# Designing a minibinder against a YafQ family toxin

The target is a YafQ family toxin from a type II toxin-antitoxin system of Actinomycetota.

Target sequence: MLRVAYTAKFQRDVKRLKKKHYDLGPLEALIDLVAQNTPEALEELRRRHNMHDLKGEWSGSRECHVANAGDWLVIWRDEDTFVIFQRTGSHDDLFR

Starting minibinder, 84 residues: SPFAGMTPEEQLEELAKILEKQMREKGLEEKFVKMFQDYMESNREVLLALIAEDLEQGAKLARLFFKEIVEEGRADKAAKAAAQ

The site spans two stretches of the target: R3 to R12, running from a strand into a helix, and R77 to I84, made of strands and a loop. Every structure and binding outcome here is a computer prediction, not a laboratory measurement.

Each candidate makes replacements in the template, the best design so far, and is compared with it.

## L61N

Problem: Is predicted binding increased, decreased or unchanged by L61N?

Solution: Greatly decreased. In binder helix 3, L61 rests against the target's A5 and F82. Asparagine yields no reliable bound arrangement, probably because its polar amide suits this greasy patch poorly.

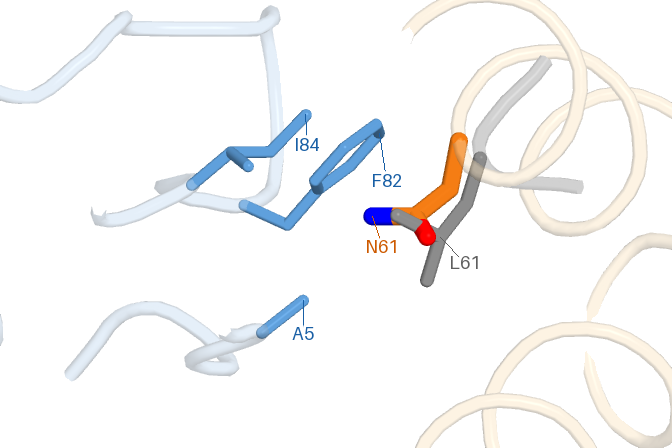
L61N near target A5, F82 and I84, with the old side chain gray, the new one orange and target residues blue. Only one of the repeated predictions is pictured each time, with dashes for its possible hydrogen bonds; the text counts only contacts that most of the models share.

## L61V

Problem: Is the L61V candidate predicted to bind more tightly or more loosely than the template?

Solution: More loosely, and its placement is uncertain. Valine is hydrophobic but shorter than leucine and less suited to helices, so reach toward target A5 and F82, or helix stability, may also matter.

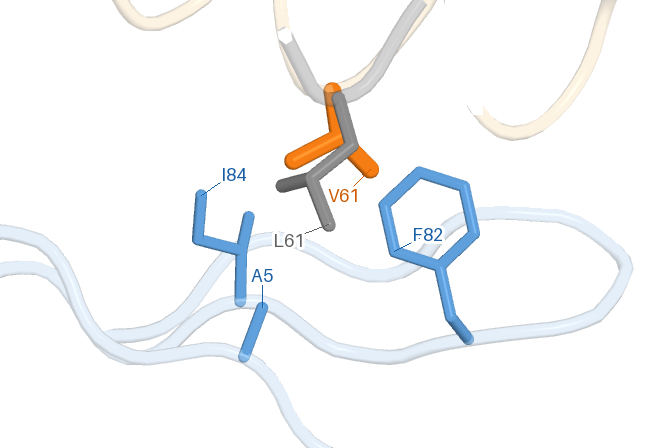
L61V beside target A5, F82 and I84.

## F65L

Problem: How should F65L rank against the template in predicted binding?

Solution: Far above it. Both side chains, in helix 3, only graze target Y6, T7 and I84, while binder V46 gains contact with target A5. The smaller leucine may let the helices settle differently, but the contacts hardly explain so large a gain. F65L is carried forward.

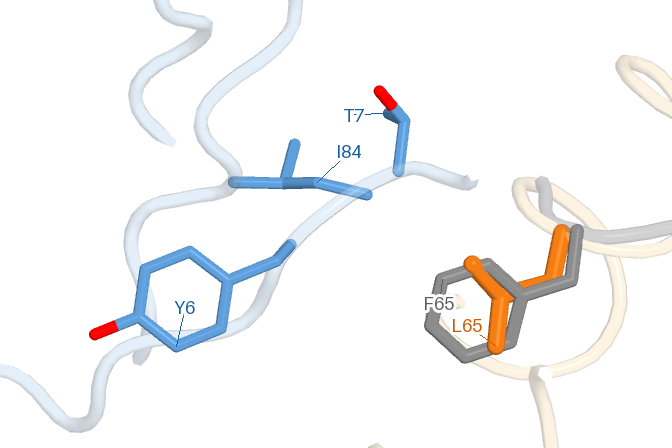
F65L beside target Y6, T7 and I84.

## Q57I and K60N

Problem: Suppose Q57I and K60N are swapped in. Is that a predicted upgrade?

Solution: No, a large downgrade. In helix 3, Q57 hydrogen-bonds to target T81, and K60 forms salt bridges with target E79 and D80. Isoleucine touches target F82 instead, and the short, neutral asparagine scarcely reaches the surface. Losing these polar links probably hurts, though neither replacement is tested alone.

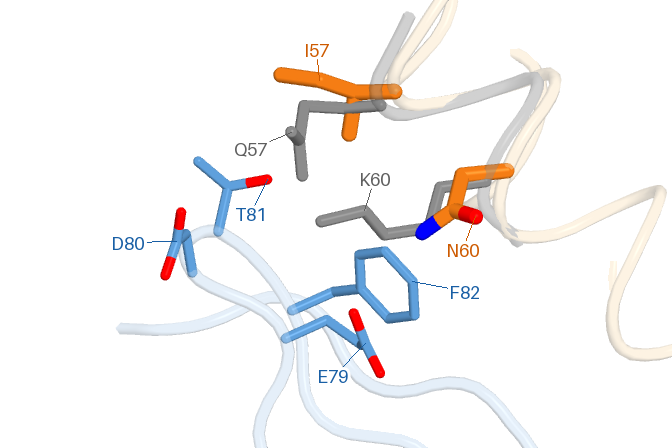
Q57I and K60N beside target E79, D80, T81 and F82.

## L50Y

Problem: Does L50Y increase predicted binding, decrease it or leave it unchanged?

Solution: It decreases it sharply. L50, in helix 2, lies against target R3 and F82. With tyrosine no convincing complex forms, suggesting that the ring is too bulky for this space.

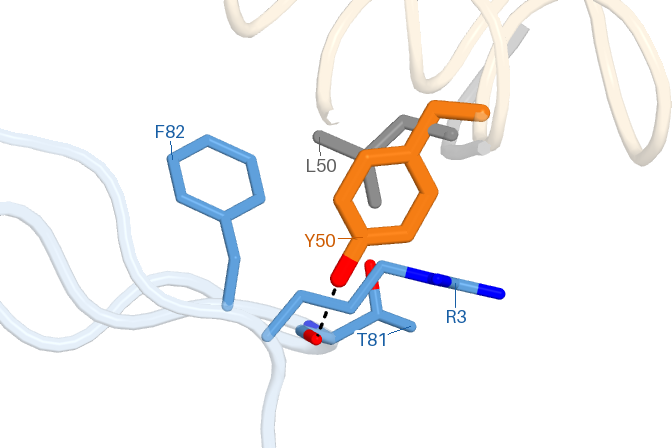
L50Y beside target R3, T81 and F82.

## N43E and L64M

Problem: With N43E and L64M, is modelled binding tighter or looser?

Solution: Tighter. In helix 2, E43 keeps asparagine's hydrogen bond to the target's Y6 backbone, and its longer side chain adds packing against Y6 and a hydrogen bond to target Q11. In helix 3, flexible M64 covers target E79, F82 and I84, as leucine does.

Binder V46 and E72 lose their packing against target A5 and K9, respectively. The credit cannot be divided here, and both replacements join the template.

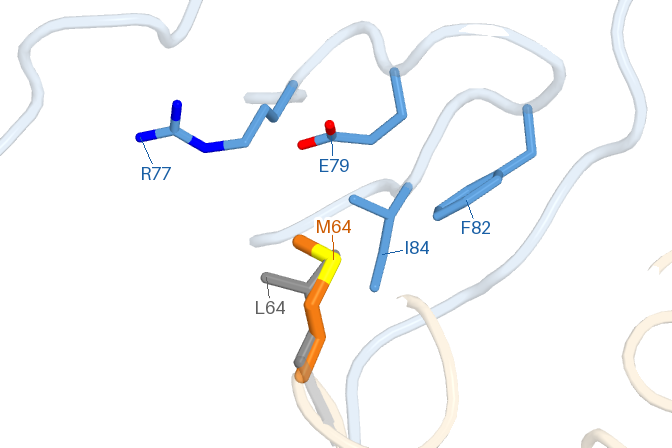
L64M beside target R77, E79, F82 and I84.

## M64N

Problem: Where does M64N rank against the template in computed binding?

Solution: Far below it, with no dependable placement on the target. Asparagine is shorter and more polar than methionine or leucine, and probably cannot cover the target's hydrophobic F82 and I84.

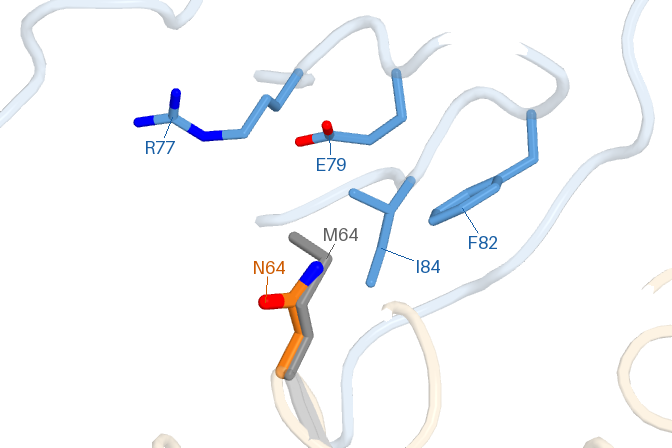
M64N, laid onto the template's pose, with target R77, E79, F82 and I84.

## Y39N

Problem: Would swapping in Y39N upgrade predicted binding?

Solution: Yes, an upgrade. In helix 2, Y39 touches target A8 and Q11 and hydrogen-bonds to R12 and the A8 backbone. Asparagine bonds to the backbone of both Y6 and A8 and sits against T7 and A8, so a compact side chain may fit closer.

Binder M35, E43 and M64 gain contacts with target A8, A5 and R77, respectively, while binder V46, Q57 and E68 give up some contact. Y39N is kept.

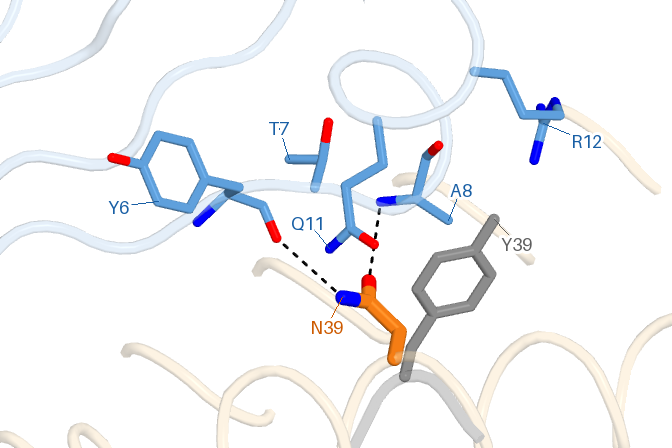
Y39N beside target Y6, T7, A8, Q11 and R12.

## A49F and E53V

Problem: Is computed binding increased, decreased or unchanged by A49F with E53V?

Solution: Greatly decreased, and the binder finds no clear position. Both helix 2 residues meet target R3, A49 by packing and E53 through a salt bridge. Valine removes the charge and phenylalanine may crowd the arginine; either could be responsible.

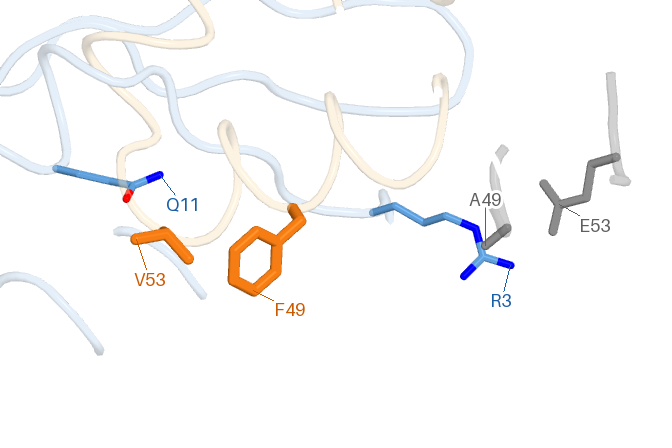
A49F and E53V, laid onto the template's pose, with target R3 and Q11.

## N39K

Problem: Is N39K expected to tighten or loosen binding?

Solution: To loosen it considerably. Lysine keeps the bond to the target's Y6 backbone but trades the A8 bond for one to Q11. Binder M35, S42 and E43 lose contacts, while E68 gains some. A long, positive side chain may disturb its helix 2 neighbours.

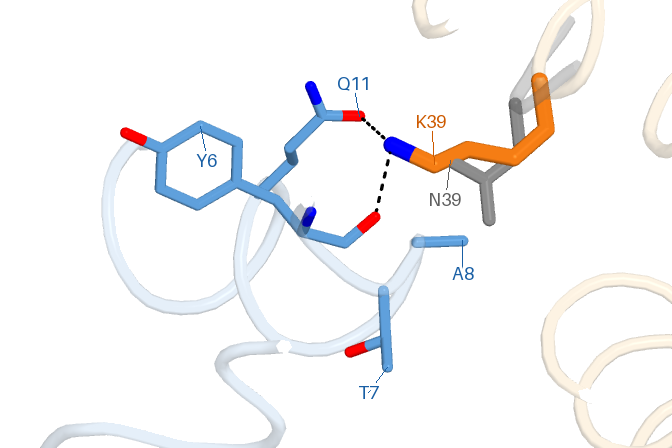
N39K beside target Y6, T7, A8 and Q11.

## V33I and E43N

Problem: How does V33I with E43N rank in predicted binding?

Solution: Level with the template. Position 33, in helix 2, makes no lasting target contact either way. N43 keeps target A5 and the Y6 backbone bond but loses Y6 packing and the bond to Q11, which binder N39 picks up. Glutamate thus seems dispensable in this setting. The template keeps V33 and E43.

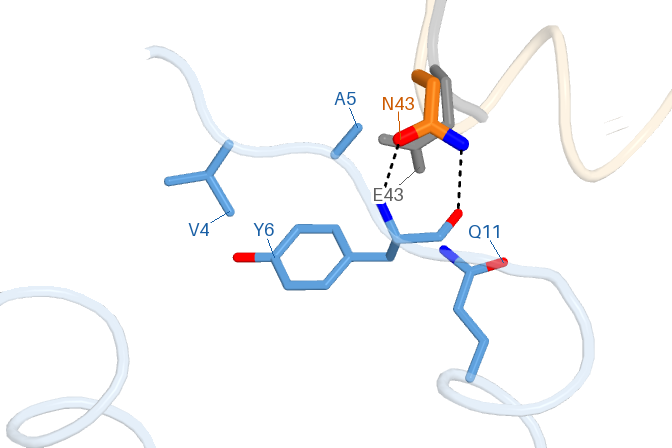
E43N beside target V4, A5, Y6 and Q11.

## N39Q and L61S

Problem: Suppose N39Q and L61S go in together. Is that a predicted upgrade?

Solution: No, a steep downgrade, with no trustworthy complex. Glutamine lengthens the side chain that bonds to the target's backbone, while small, polar serine replaces the leucine covering target A5, F82 and I84. Earlier results at position 61 make serine a suspect, without clearing glutamine.

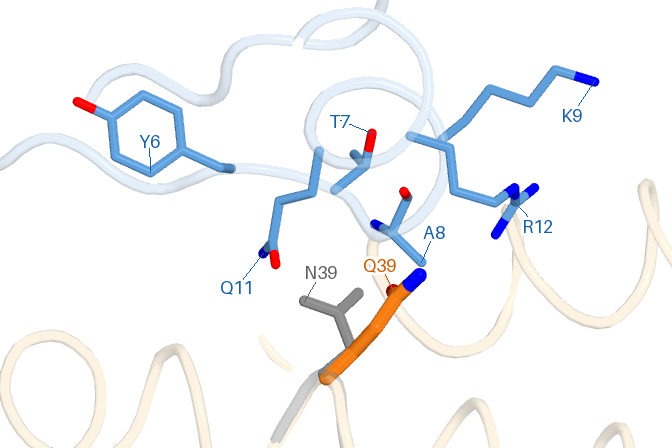
N39Q, laid onto the template's pose, with target Y6, T7, A8, K9, Q11 and R12.

## N39D and E53T

Problem: Do N39D and E53T increase modelled binding, decrease it or leave it unchanged?

Solution: They decrease it greatly. Aspartate, lacking asparagine's hydrogen-bond donor, loses both backbone bonds and only brushes target A8. Threonine loses the salt bridge to target R3. Either loss may matter, and new contacts from binder V46 and Q57 do not compensate.

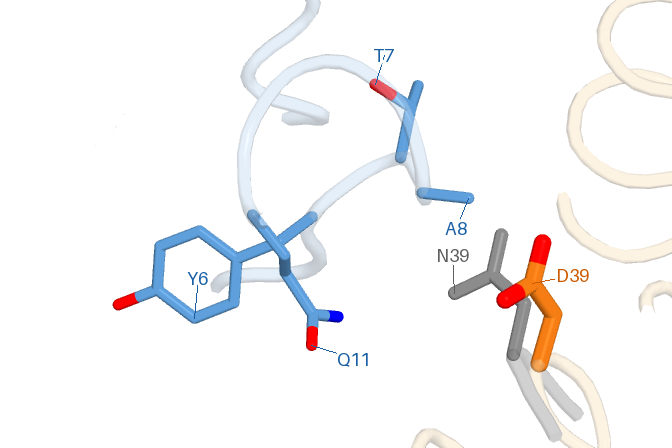
N39D beside target Y6, T7, A8 and Q11.

## L50N

Problem: Is the L50N candidate predicted to bind more tightly or more loosely?

Solution: Neither; it does about as well. Asparagine leaves target R3, stays against F82 and hydrogen-bonds to T81, while binder Q57 gains contacts with target D80 and T81. These may offset the lost packing. The template keeps L50.

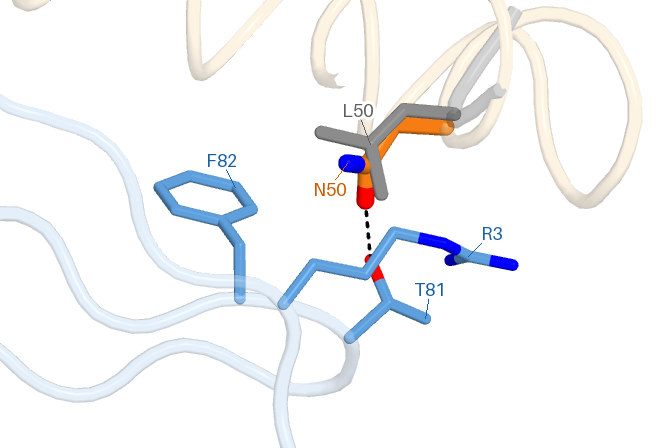
L50N beside target R3, T81 and F82.

## K60F

Problem: How should K60F rank in expected binding?

Solution: Below the template. Phenylalanine lies against target E79 and F82 but cannot form lysine's salt bridge with E79. Beside this acidic loop, charge appears worth more than added hydrophobic contact.

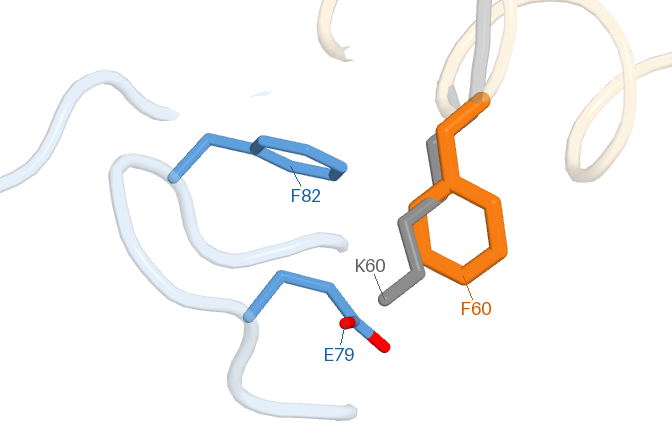
K60F beside target E79 and F82.

## E53Y and E68Y

Problem: Would E53Y with E68Y upgrade computed binding?

Solution: No, it is a large downgrade, leaving the binder's placement unresolved. Bulky, neutral rings replace the glutamate paired with target R3 and the helix 3 glutamate touching target T7. The lost charge pair is a plausible cause, though it is not isolated.

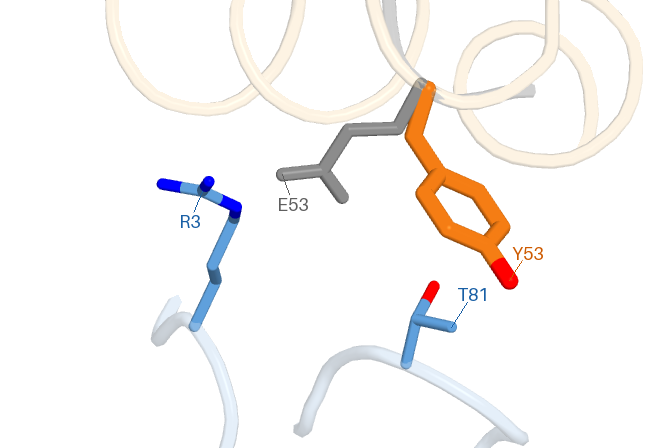
E53Y, laid onto the template's pose, with target R3 and T81.

## N39V

Problem: Is predicted binding increased, decreased or unchanged by N39V?

Solution: Essentially unchanged. Valine loses the backbone bonds but still touches target A8, and binder V46 regains target R3. Being compact and neutral may matter more here than hydrogen bonding. N39 stays.

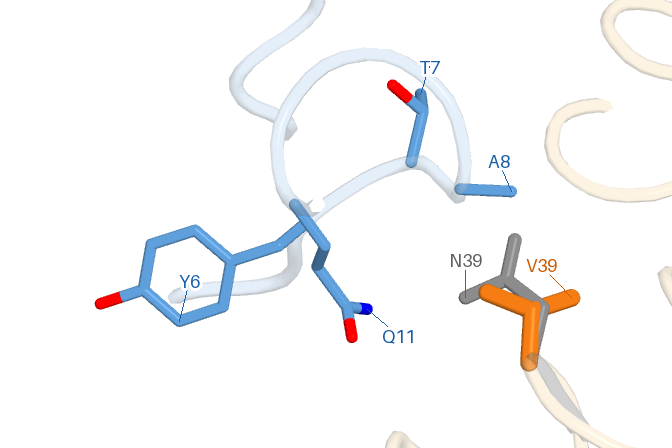
N39V beside target Y6, T7, A8 and Q11.

## E68M

Problem: Does E68M make modelled binding tighter or looser?

Solution: Neither, to any clear degree. Glutamate rests on target T7, whereas methionine only skims T7, K9, Q86 and R87. With no salt bridge to lose, this position seems to contribute little. E68 stays.

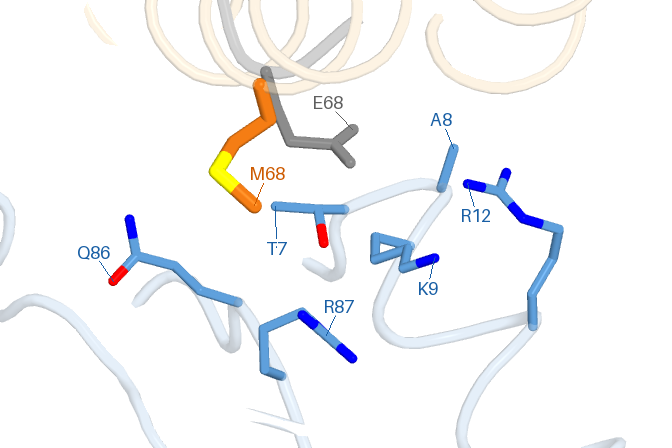
E68M beside target T7, A8, K9, R12, Q86 and R87.

## L65F

Problem: Where does L65F rank in predicted binding?

Solution: About level with the template. Phenylalanine keeps leucine's contact with target T7 and adds I84, while binder V46 and E68 gain contacts. Leucine's earlier advantage may depend on surrounding residues that have since changed; the contacts do not settle this. L65 stays.

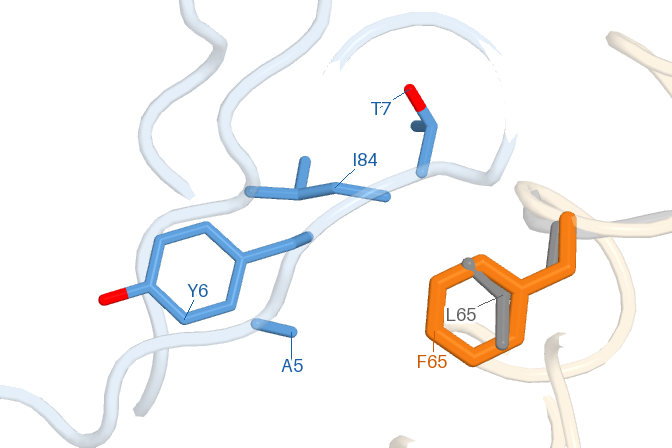
L65F beside target A5, Y6, T7 and I84.

## The final design

The best design is the Y39N candidate, which also carries N43E, L64M and F65L. Its predicted binding is far better than the starting design's, and its interface is modelled with confidence.

Final sequence: SPFAGMTPEEQLEELAKILEKQMREKGLEEKFVKMFQDNMESEREVLLALIAEDLEQGAKLARMLFKEIVEEGRADKAAKAAAQ

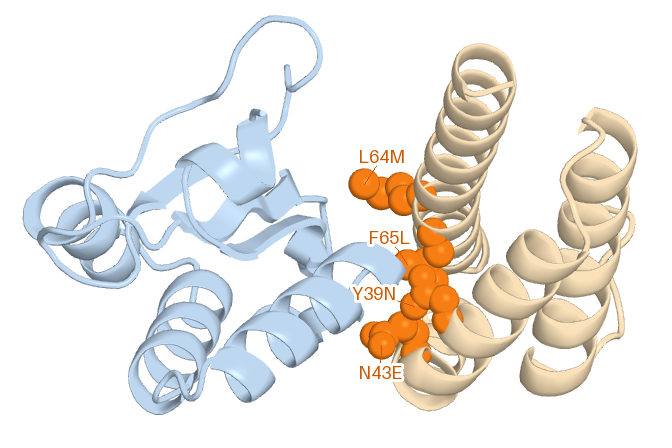
The final complex, with the target pale blue, the binder pale orange and side chains that differ from the start as orange spheres.

## What this target wants from a binder

The predictions favor a hydrophobic centre, with binder L61 and M64 covering target A5, F82 and I84. Asparagine at either position is best avoided, and even valine falls short at 61.

Around it, they favor complementary charges: binder K60 facing target E79, and binder E53 facing target R3. The case for E53 is less certain, because it is only replaced alongside other residues.

Along target Y6 to A8, they favor a compact, neutral residue at binder position 39, asparagine or valine, over tyrosine or lysine. Position 43 bonds to the target's backbone as either glutamate or asparagine.

Elsewhere the predictions allow more latitude. Binder position 50 accepts leucine or asparagine but not bulky tyrosine, 68 accepts glutamate or methionine, and 65 accepts leucine or phenylalanine in the final setting.